Substitutions in an antibody Fv directed at a FeoA-like domain

The target was the ferrous iron transporter FeoA-like domain-containing protein from unclassified Chloroflexota.

Target sequence: MAEDHLRISMSEMTAGEEGVVLEYQRGCMFKSRLASLGFTPGARVSMTQNYGHGPLIVTVRGTLVALGRGEAAKIIVERGH

Starting Fv, numbered sequentially along each chain: VH: EVQLQESGPSLVKPSQTLSLTCSVTGDSVTSDLWSWIRKFPGNKLEYMGYIKLNGGTVYHPSLKSRISITRDTSKNQYYLQLNSVTTEDTATYYCASTLRYVWGAGTTVTVSS VL: DIVLTQSPATLSVTPGDSVSLSCRASQSVRNSLHWYQQKSHESPRLLIKYNDNLESGIPSRFSGSGSGTDFTLSINSVETEDFGMYFCQQGYRLPLTFGGGTKLEIK

Here is the predicted structure of the unmutated complex.
Amino acid sequence: MAEDHLRISMSEMTAGEEGVVLEYQRGCMFKSRLASLGFTPGARVSMTQNYGHGPLIVTVRGTLVALGRGEAAKIIVERGH
Amino acid sequence: EVQLQESGPSLVKPSQTLSLTCSVTGDSVTSDLWSWIRKFPGNKLEYMGYIKLNGGTVYHPSLKSRISITRDTSKNQYYLQLNSVTTEDTATYYCASTLRYVWGAGTTVTVSS
Amino acid sequence: DIVLTQSPATLSVTPGDSVSLSCRASQSVRNSLHWYQQKSHESPRLLIKYNDNLESGIPSRFSGSGSGTDFTLSINSVETEDFGMYFCQQGYRLPLTFGGGTKLEIK
């Protein structure tokens, strides 16, 4: 179960789920902003709110951050952390 | 810059335990997802498993009953232990970083009586 | 297990030729498809990550394309240092798997 879809975009994480940031996808225009907010490779993240559309609320390094779905779709995370 | 170096025996007898060490420099062994990958004769690659940032492990299902990946933060090393080896475990073994995609030079292990 | 089938098994070319190497997955791996090069007596080197993201330091003559189940590594104007093995690898679903490889050799 958790081994299927192991490395997914952040936009696919469900509320309450934890993961680790691995990479930004090609075409990510937000790398500097995301890095300044703490979304760097190796960072632990927790999904607080994801309704499947619209903005997401993510905890990173103890801070709640609102992300657009386009931004979150470009962050690759590994589940199960 | 991250560098990885495998070490361990080049010859192991069937039924014994294969133990390899990966020495990591340029990064902490707790700052990446550190993997073991092997290449069989005939160029077939197998992703054996990895150790996560939190110390948890993920293993190839066919190896789960006999594989162990561990780490030692004081030595900045991580390890492969593969129990009950057979000649089919003869391969070149690589350690590798997930976040940086860097591989060690590889160490060839032959399983033979 | 997701099977990655690479074709052709061997490509014999002259430096300067342009080539395409195929990797087909038995089920979708989304964009989680990576390409490695391995020359004789060396460890694998990452060329392309996540289908089309060229790794830093890799010459621009290398490019990746495709999606889902059908992926291509292209080398525009092969150079003598490009001969060796090429592997694709998927990171989407456990167990993580590699293709069987394509050998690029001098004609």

All structures and binding outcomes described here came from computational prediction rather than measurement.

1. VH L53Y with VL R93A was predicted to bind far more weakly than its parent, the starting design. VH Leu53, in CDR-H2, had rested against the target's Val20 and Gly42, while VL Arg93, in CDR-L3, had formed a salt bridge with target Asp4. The mutant could not be placed reliably, so neither the added bulk nor the lost charge could be singled out.

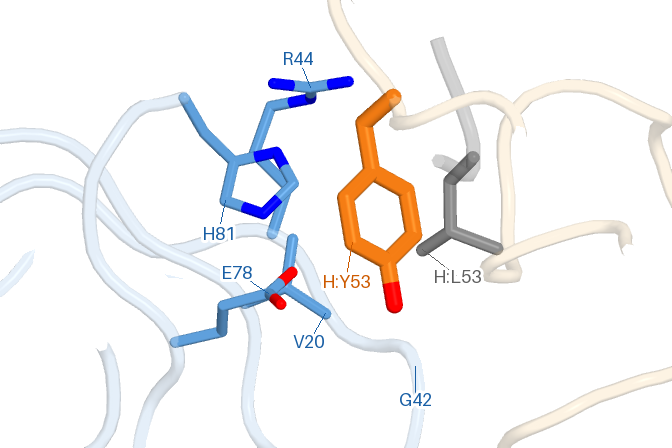
VH L53Y near target Val20 and Gly42, with the old side chain gray, the new one orange and target residues blue. Throughout, dashed lines are the polar contacts of just the one model drawn; a bond that most other predictions lack is treated as absent in the text.

2. With VH L33Y and VL N53G/R93Y in the sequence, predicted affinity was much lower. VH Leu33 (CDR-H1) had only grazed target Leu22, Glu78 and His81, and VL Asn53 (CDR-L2) had lain against target Arg26. Again no dependable complex emerged, and again the charge facing target Asp4 had been removed.

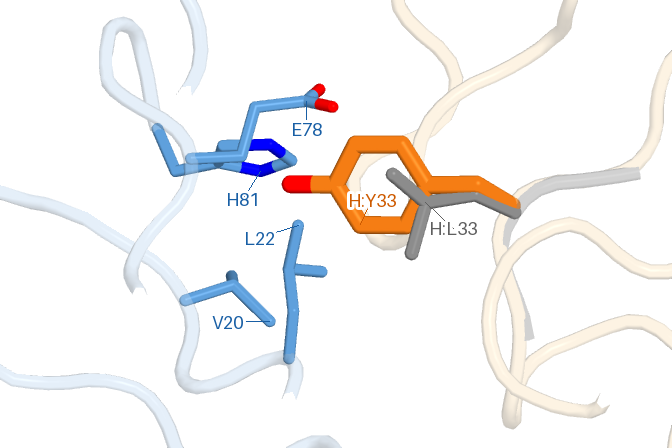
VH L33Y, overlaid on the parent's pose, near target Leu22, Glu78 and His81.

3. VL S32Y/G91L made the binder far superior to the parent in modelled binding, and both substitutions were carried forward. The small original residues, in CDR-L1 and CDR-L3, had scarcely reached target Arg7, whereas tyrosine and leucine both packed against it. VH Tyr101 (CDR-H3) also gained hydrogen bonds to target Arg7 and Glu23. Enclosing the arginine's long side chain probably filled an underused space.

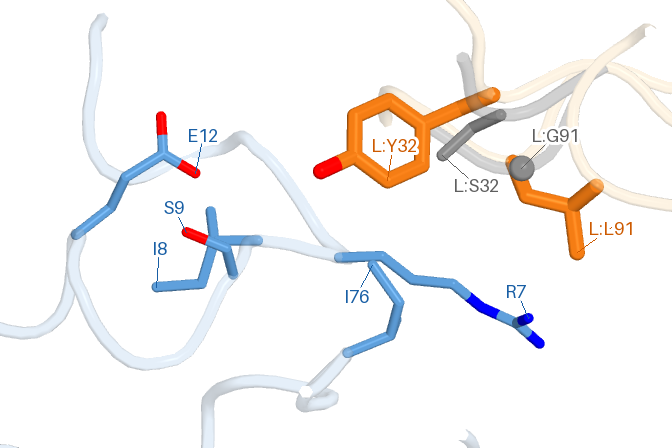
VL S32Y/G91L around target Arg7, Ile8 and Ser9.

4. On prediction, VH Y101D with VL Y50H left binding about the same, and the parent was retained. The short aspartate lost the hydrogen bonds of VH Tyr101. In CDR-L2, however, histidine preserved those of VL Tyr50 to target Arg7 and Glu23, along with its packing on Glu23 and Ile76. Another polar ring could apparently serve there.

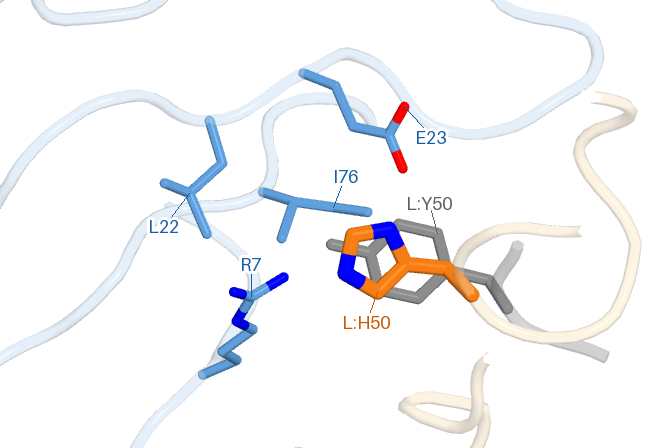
VL Y50H beside target Arg7, Glu23 and Ile76.

5. Once VL N53D/Y92R was introduced, computed affinity was higher, and this mutant became the parent. VL Asp53 still lay against target Arg26, now with a complementary charge, though without a salt bridge. VL Arg92 kept the tyrosine's contacts with target His5 and Leu6 and added a hydrogen bond to the Arg7 backbone. Either change could have supplied the gain.

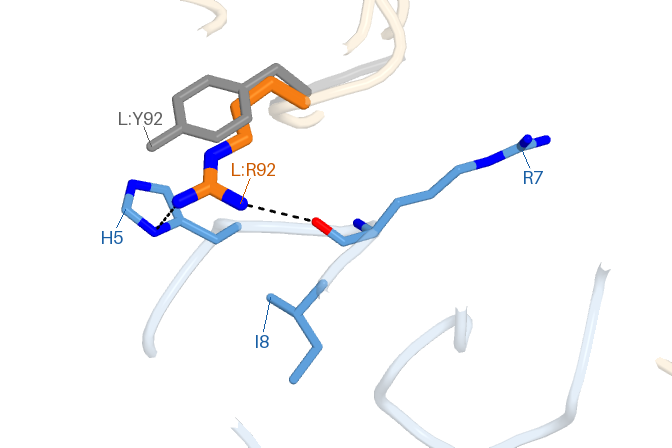
VL Y92R beside target His5, Arg7 and Ile8.

6. VH Y101E with VL R92F was expected to be a far poorer binder than the parent. Glutamate lost the hold of VH Tyr101 on target Arg7 and Glu23. Phenylalanine still packed on target His5, but lacked the polar groups to bond with it or with the Arg7 backbone. Since mutant 4 had tolerated an acid at VH 101, the loss of VL Arg92 plausibly contributed.

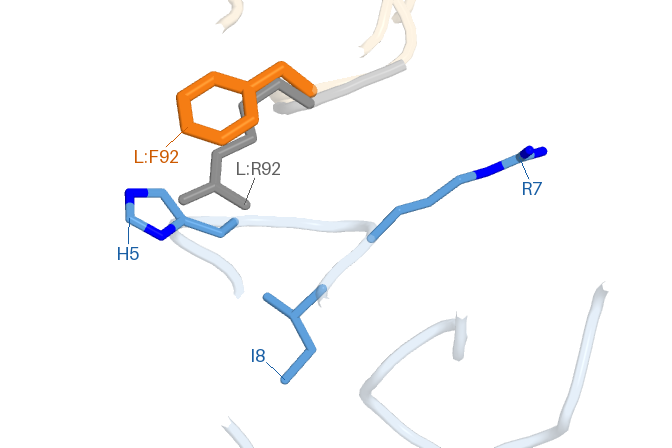
VL R92F beside target His5, Arg7 and Ile8.

7. The prediction for VH K52R/N54D with VL Y32V was essentially unchanged binding, and none was adopted. In CDR-H2, arginine reproduced the lysine's contacts with target Gly80 and His81, while the aspartate merely brushed target Arg44. Valine still packed on target Arg7, suggesting that VL 32 did not strictly need a ring.

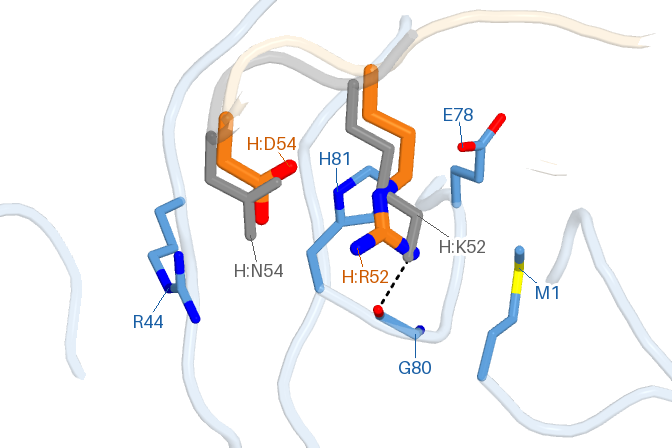
VH K52R/N54D near target Arg44, Gly80 and His81.

8. With VL Y32S/L91G/R92Y, which restored three starting residues, predicted affinity fell sharply. Serine and glycine hardly reached target Arg7, and tyrosine lost the bond to its backbone. VH Tyr101 and VL Tyr50 also lost their hydrogen bonds to Arg7, and VL Arg93 its salt bridge. The packing around Arg7 thus seemed to support neighbouring polar contacts.

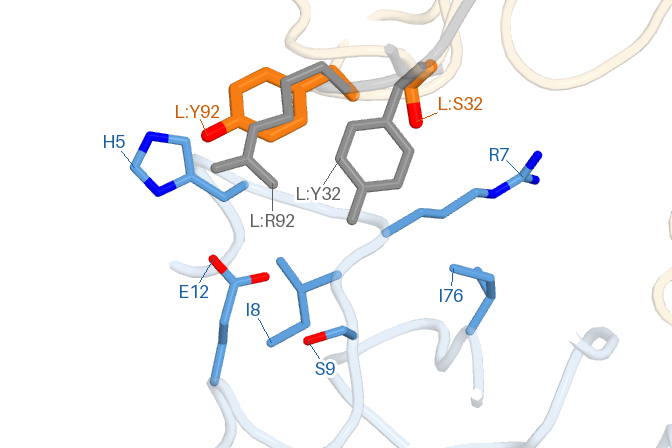
VL R92Y and Y32S near target His5, Arg7 and Ser9.

9. VH Y50K with VL Y50I was modelled as inferior to the parent. VH Tyr50 (CDR-H2) had packed and hydrogen-bonded with target Glu78; lysine formed a salt bridge instead, but brought its positive charge close to target Arg7. Isoleucine kept the packing of VL Tyr50 without its hydrogen bonds. Repulsion and lost polar contacts may together have outweighed the new ion pair.

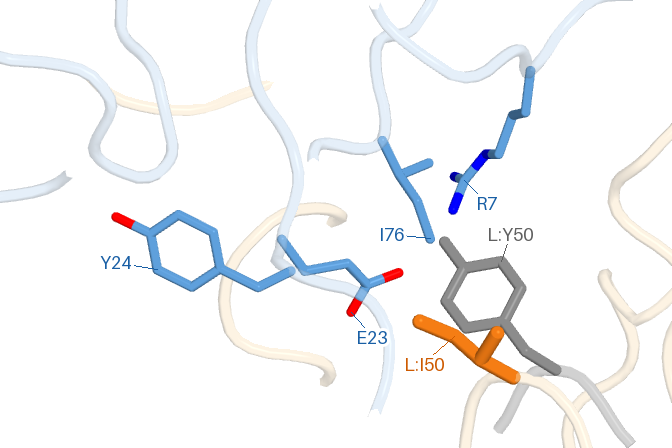
VL Y50I beside target Arg7, Glu23 and Ile76.

10. According to the prediction, VH L33Y/L53M with VL R93N weakened binding. The tyrosine packed on target Glu78, but the methionine gave up target Val20, and VH Lys52 lost its contacts with the target's C-terminus. Asparagine retained a hydrogen bond to target His5 yet, being neutral, could not form the Asp4 salt bridge.

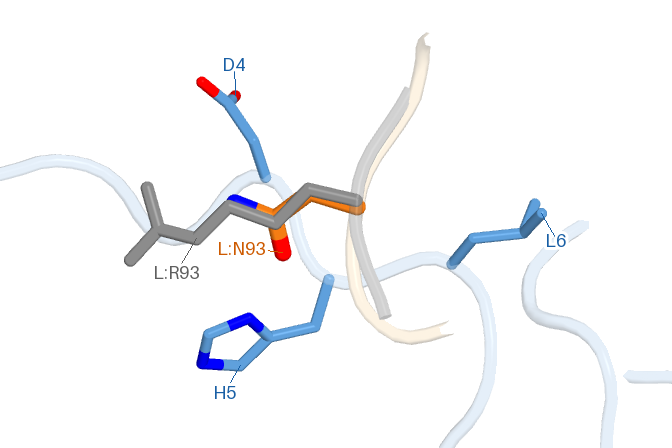
VL R93N beside target Asp4, His5 and Leu6.

11. After VH Y50D and VL Y50F/D52E, expected affinity was far lower, and no reliable pose was found. An acid had replaced the VH partner of target Glu78, inviting repulsion, and phenylalanine lacked the hydroxyl that had bonded to target Arg7 and Glu23. VL Asp52 (CDR-L2), previously salt-bridged to target Arg26, had also been lengthened. Their separate effects remained unresolved.

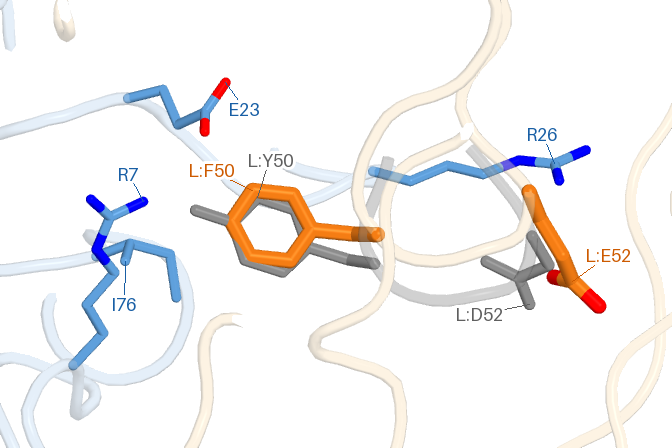
VL Y50F/D52E near target Arg7, Glu23 and Arg26.

12. VL R30A/L91M left the binder on par with the parent in predicted binding and was not kept. Alanine removed a CDR-L1 salt bridge to Glu12 on the target's helix, while methionine maintained packing on target Arg7. VH Tyr101 and VL Tyr50 lost their bonds to Arg7, perhaps offset by new VL Tyr32 packing on target Ile8 and Ile76. The Glu12 bridge appeared dispensable.

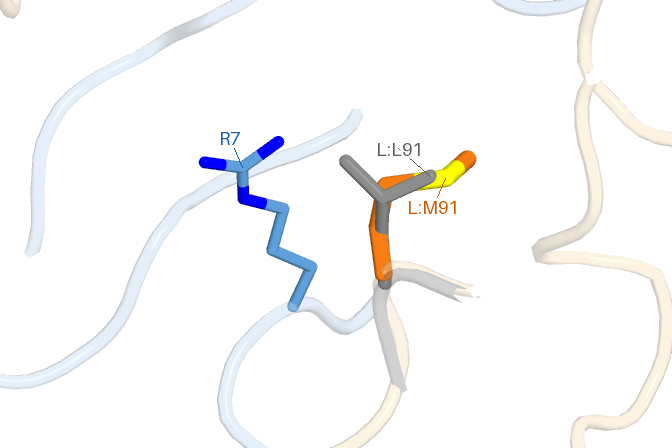
VL L91M beside target Arg7.

13. VL L91M/R93S was computed to make binding weaker. Methionine now only skimmed target Arg7, and serine exchanged the salt bridge and packing of VL Arg93 for a hydrogen bond to the target Asp4 backbone. The surrounding changes matched those of mutant 12, which also carried L91M, so R93S was the likelier cause.

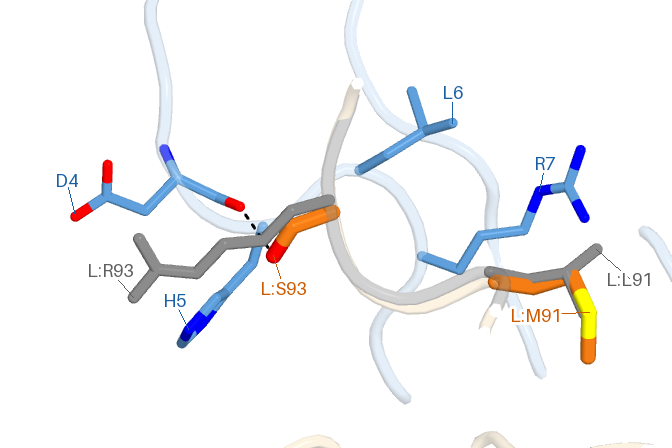
VL R93S and L91M along target Asp4, His5, Leu6 and Arg7.

14. With VH Y101F and VL N31L in place, modelled affinity dropped steeply. Leucine, in CDR-L1, packed on target Gln25, which asparagine had only grazed. Phenylalanine, lacking a hydroxyl, made no stable contact, and VL Tyr50 also lost its bonds to target Arg7 and Glu23. VL Asp53 came near the like-charged Glu23. Disruption of this whole polar cluster may explain the contrast with mutant 4.

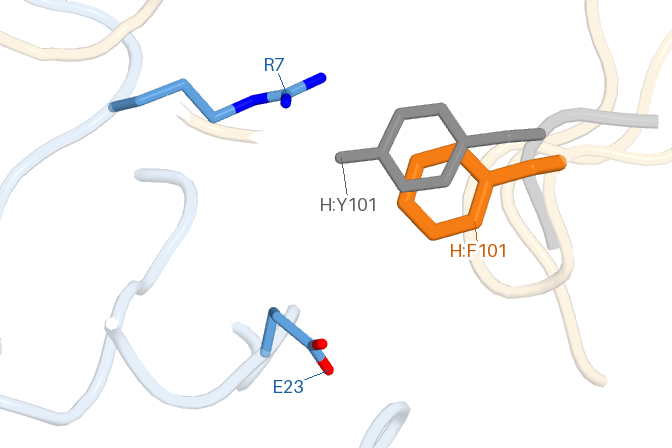
VH Y101F near target Arg7 and Glu23.

15. VH K52R with VL N51A/L94M gave a predicted binder superior to the parent, and all three were carried forward. Arginine now formed a salt bridge with target Glu78 and bonded to the Arg79 backbone, which it had not done in mutant 7. Methionine, in CDR-L3, kept the leucine's packing on target Leu6 and added packing and a backbone hydrogen bond with Asp4, although VL Arg92 lost hydrogen bonds nearby. VL 51 made no lasting contact as either residue. The gain may have depended on the combination.

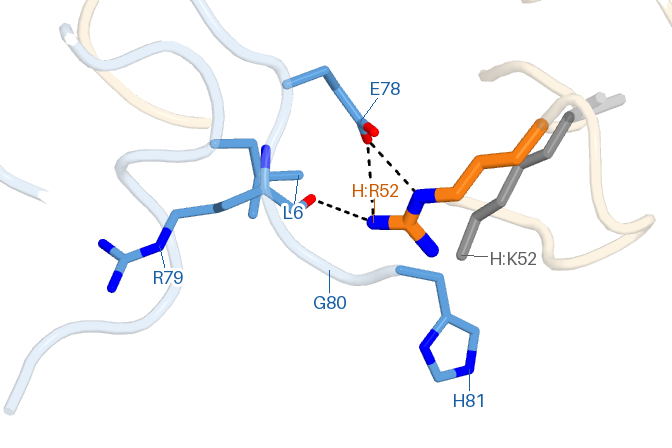
VH K52R near target Glu78, Arg79 and Gly80.

16. On this prediction, VH Y50V with VL Y32R made binding much weaker. Valine lost contact with target Glu78, as did VH Leu33, and the VH Arg52 salt bridge disappeared. The new arginine reached target Glu12 and stayed against Arg7, but gave up the tyrosine's contacts with Ile8 and Ser9. One added ion pair apparently could not repay these losses.

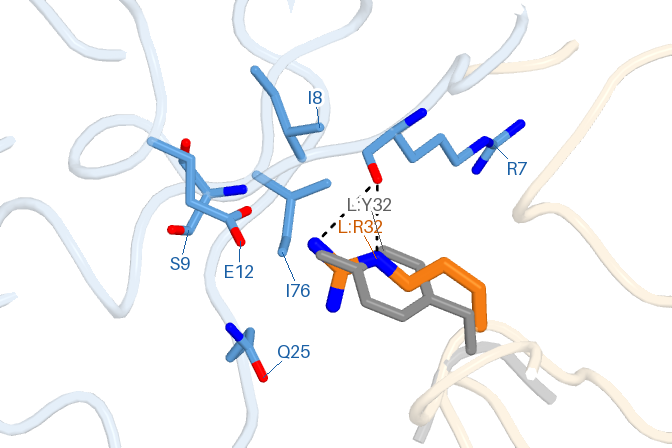
VL Y32R among target Arg7, Ile8, Ser9 and Glu12.

17. Once VL Y50W/L91Y was present, predicted affinity was far lower. Tryptophan packed on target Glu23, Gln25 and Ile76 but made neither of the hydrogen bonds of VL Tyr50. The new tyrosine touched target Arg7 only lightly, and VH Tyr101 lost its bond to it. The larger rings were probably too bulky for this space.

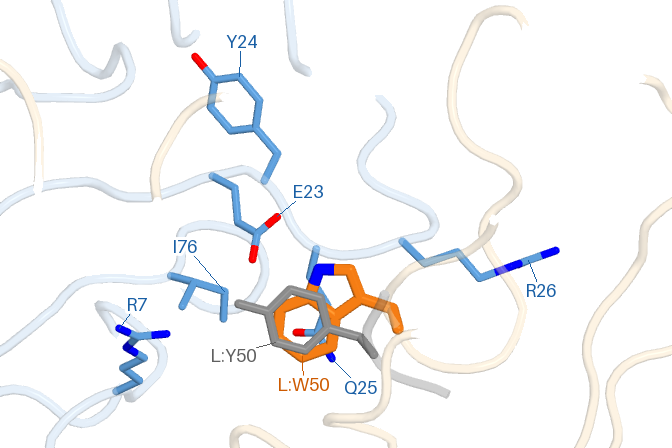
VL Y50W near target Arg7, Glu23, Gln25 and Ile76.

18. VH R52E with VL R93V was expected to bind far less well than the parent. The charge reversal traded the salt bridge to target Glu78 for one to Arg44, while valine barely reached target Asp4. Both of these acidic target residues had thereby lost a cationic partner, a plausible source of the decline.

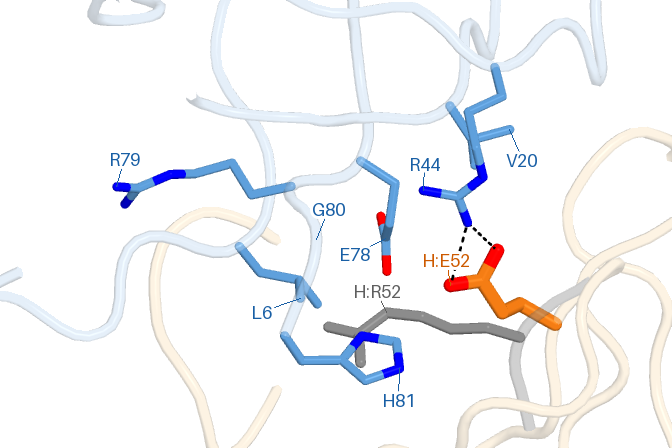
VH R52E near target Arg44, Glu78 and His81.

The best design overall was mutant 15, carrying VH K52R and VL S32Y/N51A/N53D/G91L/Y92R/L94M. It had a confidently modelled interface and was predicted to bind far better than the starting Fv.

Final sequence: VH: EVQLQESGPSLVKPSQTLSLTCSVTGDSVTSDLWSWIRKFPGNKLEYMGYIRLNGGTVYHPSLKSRISITRDTSKNQYYLQLNSVTTEDTATYYCASTLRYVWGAGTTVTVSS VL: DIVLTQSPATLSVTPGDSVSLSCRASQSVRNYLHWYQQKSHESPRLLIKYADDLESGIPSRFSGSGSGTDFTLSINSVETEDFGMYFCQQLRRMPLTFGGGTKLEIK

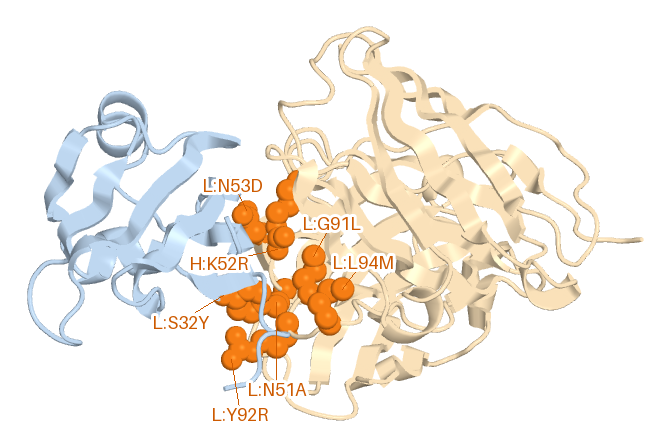
The final complex, with the target pale blue, the binder pale orange and side chains differing from the start as orange spheres.

Although no substitution was tested alone, the predictions favored an interface centred on target Arg7, enclosed by tyrosine or valine at VL 32 and leucine or methionine at VL 91. They favored a hydrogen-bonding ring at VL 50, supported by VH Tyr101, to link Arg7 with Glu23. Target Glu78 was best served by VH Tyr50 and Arg52, and target Arg26 faced aspartates at VL 52 and 53. Along the target's N-terminal loop, the preferred residues were VL Arg92, Met94 and especially Arg93, opposite Asp4, since every mutant lacking that arginine fared worse.

The predictions disfavored combinations that paired very small residues at VL 32 and 91, crowded target Arg7 with larger rings, stripped the hydrogen-bonding group from VL 50 or placed acids where the binder had met target Glu78. New salt bridges to target Glu12 or Arg44 did not make up for losses at these central sites.